Student: The target is a family 1 glycosyl transferase, possibly just one domain of it: MRVAIVHDWLVTDAGAEKVLKALLDIYRDADIFSLVDFLSKKDRETVLDGRFAKTSFIQKLPFAKKHFRSYFFLFPTAIESFDLSKYDLIISSSWAVAKGVKKHKNQLHISYCYTPIRYAWDLYDEYTASLPQPKKLFVQTALEYIRKWDIKTLHRVDHFIADSIFVQERIKRTYNRDSTVIYPPVDTQNFTYTPNKEDFYLTASRLVPYKKTKLIVEAFNEMPDKKLMVIGSGENLKTIKAIAKTNVTVLGYQEKNVLTHNMQRAKAFVYAAVEDFGIVPIEAMSCGTPVIALSKGGTAETVIEGKNGIHFHKQTKEEIMEAVARFEKQTFDLASISEDAKSYNTKRFQEEIQEFIKSFEV

The starting minibinder is: MSKEEIEEIKEEAVEFLKEVLESGSSDEEDLLHAMNFAFIVLLLAKFTGEIDEEFVKKLKELLRKVGEKNPKFRDYVELMLDIFDR

Here is the predicted structure of the unmutated complex.
């Protein structure tokens, strides 16, 4: 069976690239297609085992390495330029246009979907409202084209896989399509259980606005008897350091071994973002650490109130403070949290993918 | 799209190209904006059939003139037009 895997673009080793790596470990002889491939040498070894993707004409456009996203209006044309006619199975790894590849009737196309294109659908009004003319008109025109193309090409996907129930609902709402949920792979074997918890809370992420780390710090500033450790870097790091009171320790970027050590010893892990899935809360659970998280997005599905963590329902400091108070009045079976989290491992992901695809073999 | 929206994007595409053609020294951002907007209008014309062929010919001609005036973008313009004609 000849397999093509189509990934929107290759620029860094992030969550989608971990899915891609897990797929390539199943389909080791698959050809890899992507709009562009600008992976560093290190990330190329990790994600592609040193290989290079087959790329589109966007790869060679002026300023593409730094600014390929400015050519987003060409993404439909570029993804359609791939000649996939020789393949029996096409797997698209898609958050933008990869699912819109051309295919023949006798080919099976399965799309692992992280989201419908957010700037064309869910975030259109917010993104375009702040743009000055004439850029606003250009972006609106291009996104109108992309939305129409996105809908017109949906028939090219035989089956959608959603990376969470949250995304499954978004696929149904945006595309009126059913999908099968297969959670992403989590590297649970490297986040080992420890029973010895220390008297501090942990949050860890990139420090960017949508992660809401500032909100978590503001909540703990109001709880001076509770210690919070913050790990991560990003545009909000300086602001977070400036507002943090004496009970909040902001460590900045830390290597994976330091992050793992603190996940293992934290009393609880606090997470306030709306995520499609949220791998980091699962890593904390693998360490046997309960999670205090928002009841929207992936953490609504993975945190079970009273069993492996506590929910809060709005992104406010008051809701976070109330959730911490409820957490401290409960006990958790930490070993069970760790054991249950193993169900998200990479092997489970790979087995579920293979079983799903095998169901279409005749 | 409404007729009004179609006429607006047609007018803006022509105006952006004319502006860079009439300028003695357009910066790279302005050149890319004008060329890219013209190309998205060409793609909409092809995809929807809602923009007349005579306008498409006019827009392609203006786009080629921009490429001729700005040699470092000539290959980019020819690539865009080749993509459109596929």
């Amino acid at each position: 069976m000849r397999v093509a895997i189509v990934h929107d673009w290759l620029v860094t080793d992030a969550g989608a690239e971990k899915v891609l790596k897990a797929l390539l470990d199943i389909y080791r002889d698959a050809d890899i297609f992507s709009l562009v491939d600008f992976l560093s040498k290190k990330d190329r070894e990790t994600v592609l085992d040193g290989r290079f993707a087959k790329t589109s004409f966007i790869q060679k456009l002026p300023f593409a390495k730094k600014h390929f996203r400015s050519y987003f209006f060409l993404f439909p044309t570029a993804i359609e330029s791939f000649d996939l006619s020789k393949y029996d199975l096409i797997i698209s790894s898609s958050w933008a246009v990869a699912k819109g590849v051309k295919k023949h009737k006798n080919q099976l196309h399965i799309s692992y979907c992280y989201t419908p294109i957010r700037y064309a659908w869910d975030l259109y009004d917010e993104y375009t409202a702040s743009l000055p003319q004439p850029k606003k008109l250009f972006v609106q025109t291009a996104l109108e084209y992309i939305r129409k193309w996105d809908i017109k090409t949906l028939h090219r996907v035989d089956h959608f896989i959603a990376d969470s129930i949250f995304v499954q609902e978004r696929i149904k709402r945006t595309y009126n399509r059913d999908s099968t949920v297969i959670y992403p792979p989590v590297d649970t074997q490297n986040f080992t259980y420890t029973p010895n918890k220390e008297d501090f809370y942990l949050t860890a992420s990139r420090l960017v606005p949508y992660k809401k780390t500032k909100l978590i710090v503001e909540a703990f500033n109001e709880m001076p008897d509770k210690k919070l450790m913050v790990i991560g870097s990003g545009e909000n790091l300086k602001t977070i350091k400036a507002i943090a009171k004496t009970n909040v320790t902001v460590l900045g970027y830390q290597e994976k071994n330091v992050l793992t050590h603190n996940m293992q010893r934290a009393k609880a892990f606090v997470y306030a973002a709306v995520e499609d899935f949220g791998i980091v809360p699962i890593e904390a659970m693998s360490c046997g650490t309960p999670v205090i998280a928002l009841s929207k997005g992936g953490t609504a599905e993975t945190v079970i109130e009273g069993k492996n963590g506590i929910h809060f329902h709005k992104q406010t400091k008051e809701e976070i403070m109330e959730a911490v108070a409820r957490f401290e009045k409960q006990t958790f079976d930490l070993a069970s949290i760790s054991e249950d989290a193993k169900s998200y491992n990479t092997k489970r992901f790979q087995e579920e993918i293979q079983e799903f695809i095998k169901s279409f073999e005749v | 799209m409404s007729k009004e929206e179609i006429e607006e994007i047609k007018e803006e595409a022509v105006e952006f190209l004319k502006e860079v053609l009439e300028s003695g020294s357009s910066d790279e951002e302005d050149l890319l904006h004008a060329m890219n907007f013209a190309f998205i209008v060409l793609l909409l014309a092809k995809f929807t059939g809602e923009i007349d062929e005579e306008f498409v010919k006019k827009l392609k001609e203006l786009l080629r003139k921009v490429g001729e005036k700005n040699p470092k973008f000539r290959d980019y313009v020819e690539l865009m037009l080749d993509i459109f004609d596929r």

Every structure and binding outcome here is computed rather than measured.

The first mutant is N36→L/F47→A, in the binder's second helix. What do the old residues touch?

Tutor: The starting design has no reliable pose, so their partners are unknown. This mutant is expected to be a weaker binder. It has no dependable placement either, so contacts cannot explain the drop. The start remains our reference.

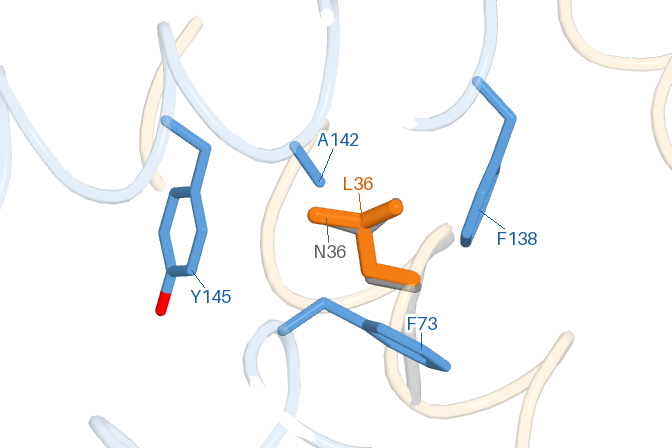
N36→L near target F73, F138, A142 and Y145, with the old binder laid onto the new pose, the old side chain gray, the new one orange and target residues blue. Here and below, any dashes link polar atoms that lie close in one sampled model; the discussion ignores those that don't recur across predictions.

Student: What about E8→S in the first helix, with E28→R/N36→Y in the second?

Tutor: Again the old residues have no known partners. Weaker binding is expected, and the pose stays too uncertain to say why.

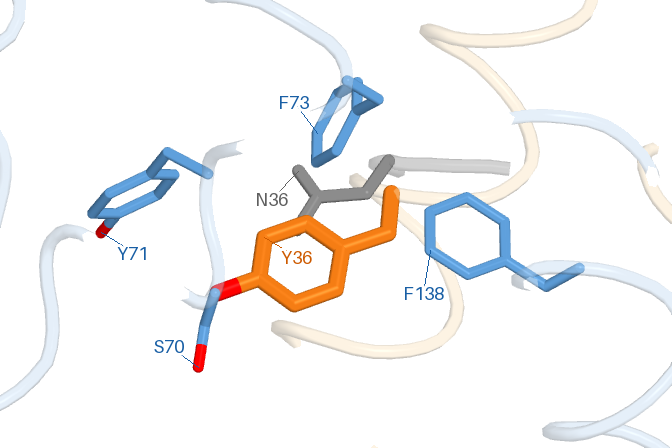
N36→Y with target S70, Y71, F73 and F138.

Student: And E28→T/L32→K, which removes an acid and adds a base in the second helix?

Tutor: Neither original residue can be placed against the target. The prediction is a weaker binder, still without a trustworthy interface to interpret.

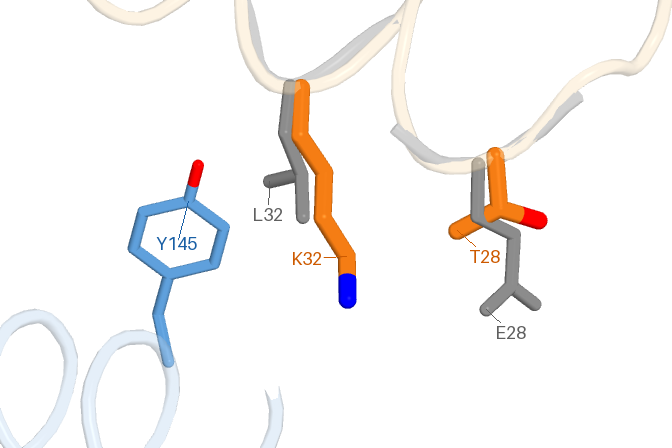
E28→T/L32→K with target Y145, the old binder laid onto the new pose.

Student: How does E8→W/N36→L/F47→D fare?

Tutor: Starting from the same unplaced residues, it is expected to bind more weakly and finds no convincing pose. Both mutants containing L36 fall behind, but neither tests it alone.

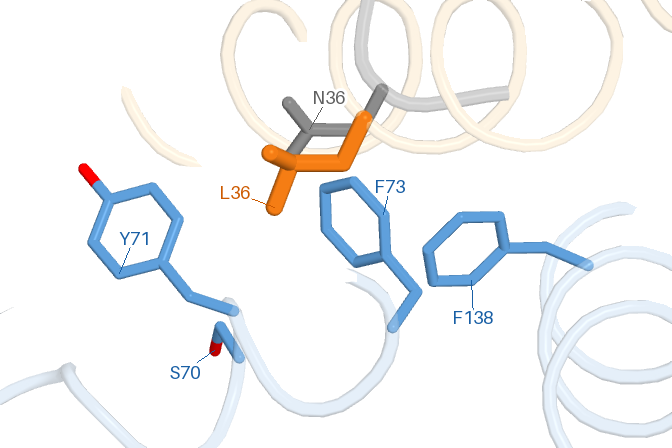
N36→L with target S70, Y71, F73 and F138.

Student: Next is H33→L/L43→M/F47→Q, all along the second helix.

Tutor: These too begin without assignable contacts. The mutant is expected to be a much stronger binder and becomes the reference. A credible pose appears: binder L33 rests against target P134, K135 and F138, while M43 lies on target Y145. Binder Q47 packs against Y145 and K148 and hydrogen-bonds to the Y145 backbone.

Leucine probably suits that largely nonpolar patch better than histidine, and glutamine offers a hydrogen bond that phenylalanine's ring cannot. The three replacements arrive together, so they share the credit.

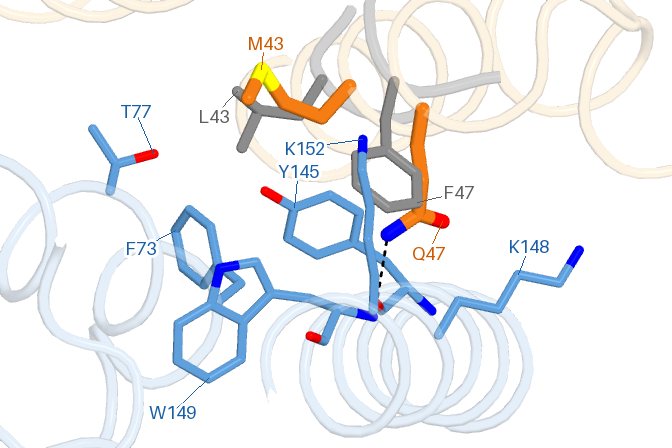
L43→M/F47→Q with target F73, T77, Y145, K148, W149 and K152.

Student: Staying in that helix, what happens with L33→P/L44→R?

Tutor: Binder L33 covers the patch just described, and L44 leans on target Y145. A much weaker binder is expected. P33 keeps no lasting contact, and binder F37 loses target T141, although I9 picks up L137. R44 reaches target T141, E144 and Y145, but sits near the positive K148. Proline may distort the helix, and the like charges may repel.

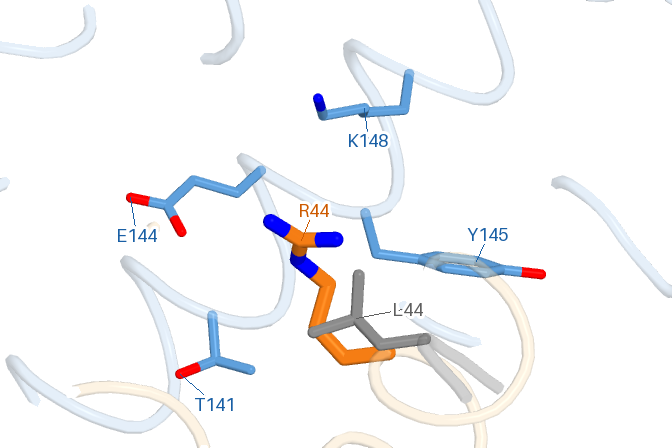
L44→R with target T141, E144, Y145 and K148.

Student: What of I9→L/F16→I in the first helix, with L79→T in the fourth?

Tutor: In the reference, I9 grazes target L137 and T141, F16 rests on P134, and L79 on F57. Expected binding is far weaker. L9 settles on L137, and binder E28 and Y76 gain target F63 and L61 respectively, but I16 and T79 lose their partners. Giving up those nonpolar contacts plausibly outweighs the gains.

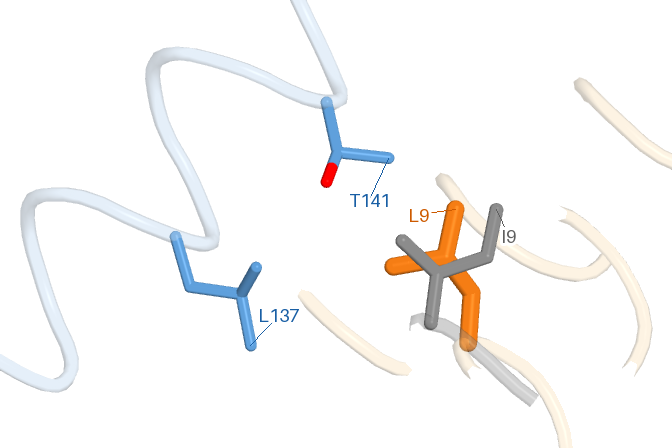
I9→L with target L137 and T141.

Student: And E8→R/F16→L, both in the first helix?

Tutor: E8 has no persistent partner, while F16 sits on target P134. This one is expected to be a stronger binder, and it takes over as the reference. R8 packs against target L137, as binder I9 now does, and L16 retains P134. Arginine's long aliphatic stem may help cover L137. Leucine seems to reach the proline where isoleucine, branched nearer the backbone, does not. Neither replacement is tested separately.

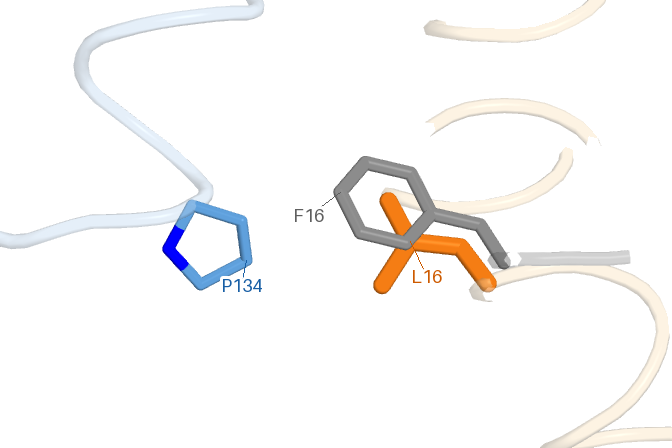
F16→L with target P134.

Student: How about R8→S/L33→I/I83→Y, spread over the first, second and fourth helices?

Tutor: R8 touches target L137, L33 meets P134, K135 and F138, and I83 lies against F57 and T77. The model expects much weaker binding, and the pose becomes unreliable. Serine may be too short, isoleucine the wrong shape or tyrosine too bulky, but no contacts are available to decide.

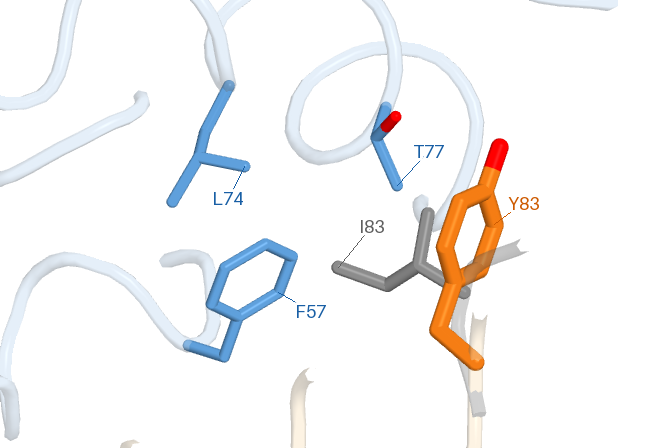
I83→Y with target F57, L74 and T77.

Student: Then I9→T/F37→Y/F39→N, each a more polar residue?

Tutor: Binder I9 packs against target L137 and T141. In the second helix, F37 meets L137 and F138, and F39 meets F73 and L74. The mutant is expected to be a far weaker binder. Y37 keeps its partners and hydrogen-bonds to the P134 backbone, and binder E28 bonds to target H67. However, T9 only brushes its partners and N39 loses L74, while binder E12 and L33 lose L137 and P134 respectively. The new hydrogen bonds apparently cannot repay the lost packing.

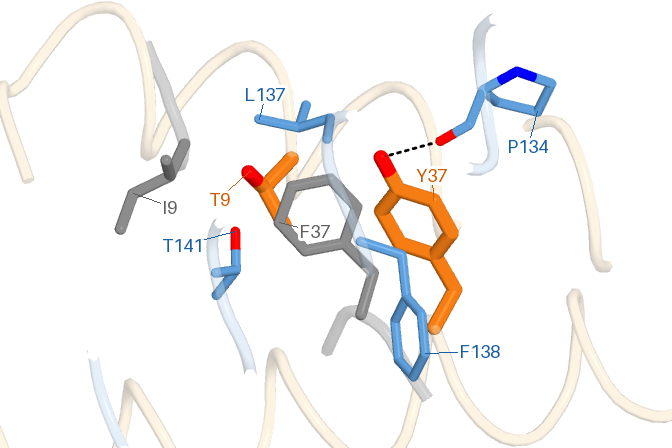
I9→T/F37→Y with target P134, L137, F138 and T141.

Student: What does L32→M/I83→Q do?

Tutor: L32 has no regular contact, and I83 sits on target F57 and T77. Expected binding is about the same, so the reference stays. M32 just skims target Y71. Q83 keeps both partners and hydrogen-bonds to T77, suggesting that this spot tolerates a polar side chain that still packs.

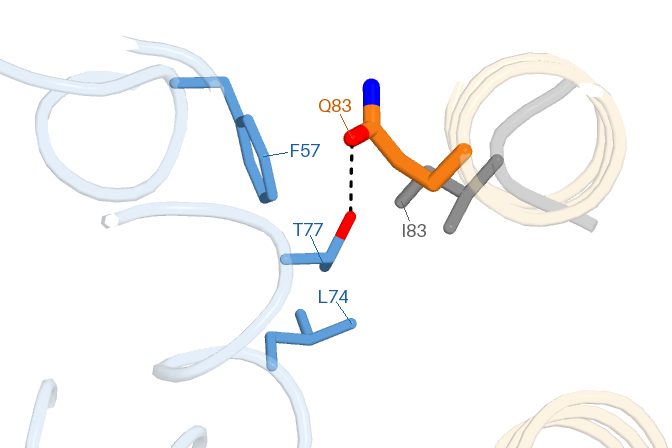
I83→Q with target F57, L74 and T77.

Student: Suppose I83→Q is paired with a first-helix replacement, as I9→N/I83→Q?

Tutor: I9 starts on target L137 and T141, and I83 on F57 and T77. The pair is expected to give a weaker binder. N9 hydrogen-bonds to T141 but leaves L137, and Q83 now touches only F57. The backbone of binder M1 gains a bond to target E144. Since Q83 is tolerated alongside M32, N9 is the likelier cause, though it is not isolated.

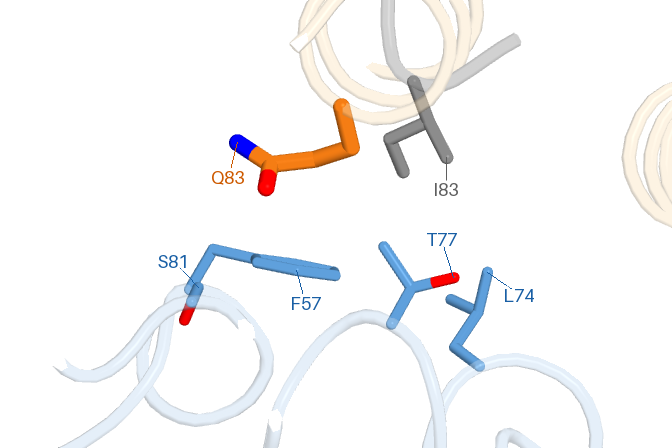
I83→Q with target F57, L74, T77 and S81.

Student: And I9→D/T48→V/F55→K?

Tutor: I9 has those same partners, T48 in the second helix lightly touches target K148, and F55 in the third has no stable contact. Here the expectation is weaker binding. V48 packs on K148, K55 finds no partner, and M1 again bonds to E144. D9 hydrogen-bonds to T141, but both it and binder R8 let go of L137. Uncovering that leucine is a plausible cost, though the other replacements may contribute.

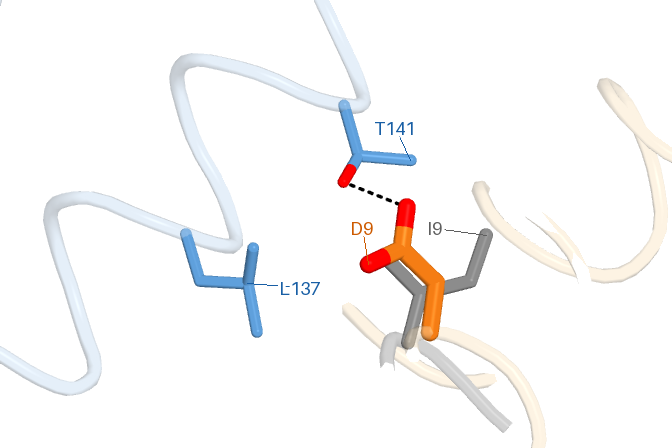
I9→D with target L137 and T141.

Student: Which design comes out best overall?

Tutor: The one carrying E8→R/F16→L/H33→L/L43→M/F47→Q, expected to be a much stronger binder than the start: MSKEEIERIKEEAVELLKEVLESGSSDEEDLLLAMNFAFIVLMLAKQTGEIDEEFVKKLKELLRKVGEKNPKFRDYVELMLDIFDR

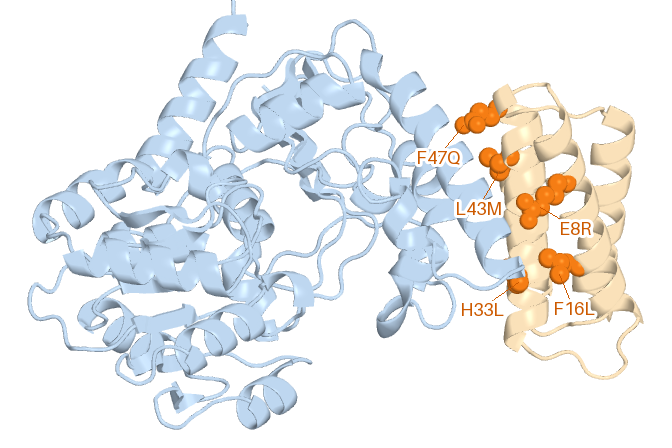
The whole final complex, with the target pale blue, the binder pale orange and side chains that differ from the start as orange spheres.

Student: So what does this target want from a binder?

Tutor: The predictions favor broad, mostly nonpolar packing, centred on the binder's second helix. L33, F37 and I40 cover the target helix from P134 to Y145, N36 and F39 meet F73, and M43 and L44 rest on Y145. Q47 adds a hydrogen bond to that tyrosine's backbone.

In the first helix, they favor long side chains at 8 and 12 and isoleucine at 9 around target L137, with leucine at 16 on P134. In the fourth, binder Y76 meets target Y71, and L79 and I83 cover F57, with glutamine sometimes tolerated at 83.

With the caution that replacements always come in groups, they disfavor proline at 33, positive charge at 44 near target K148, and small polar residues at 9, 39 or 79. Above all, avoid trading nonpolar packing for a hydrogen bond.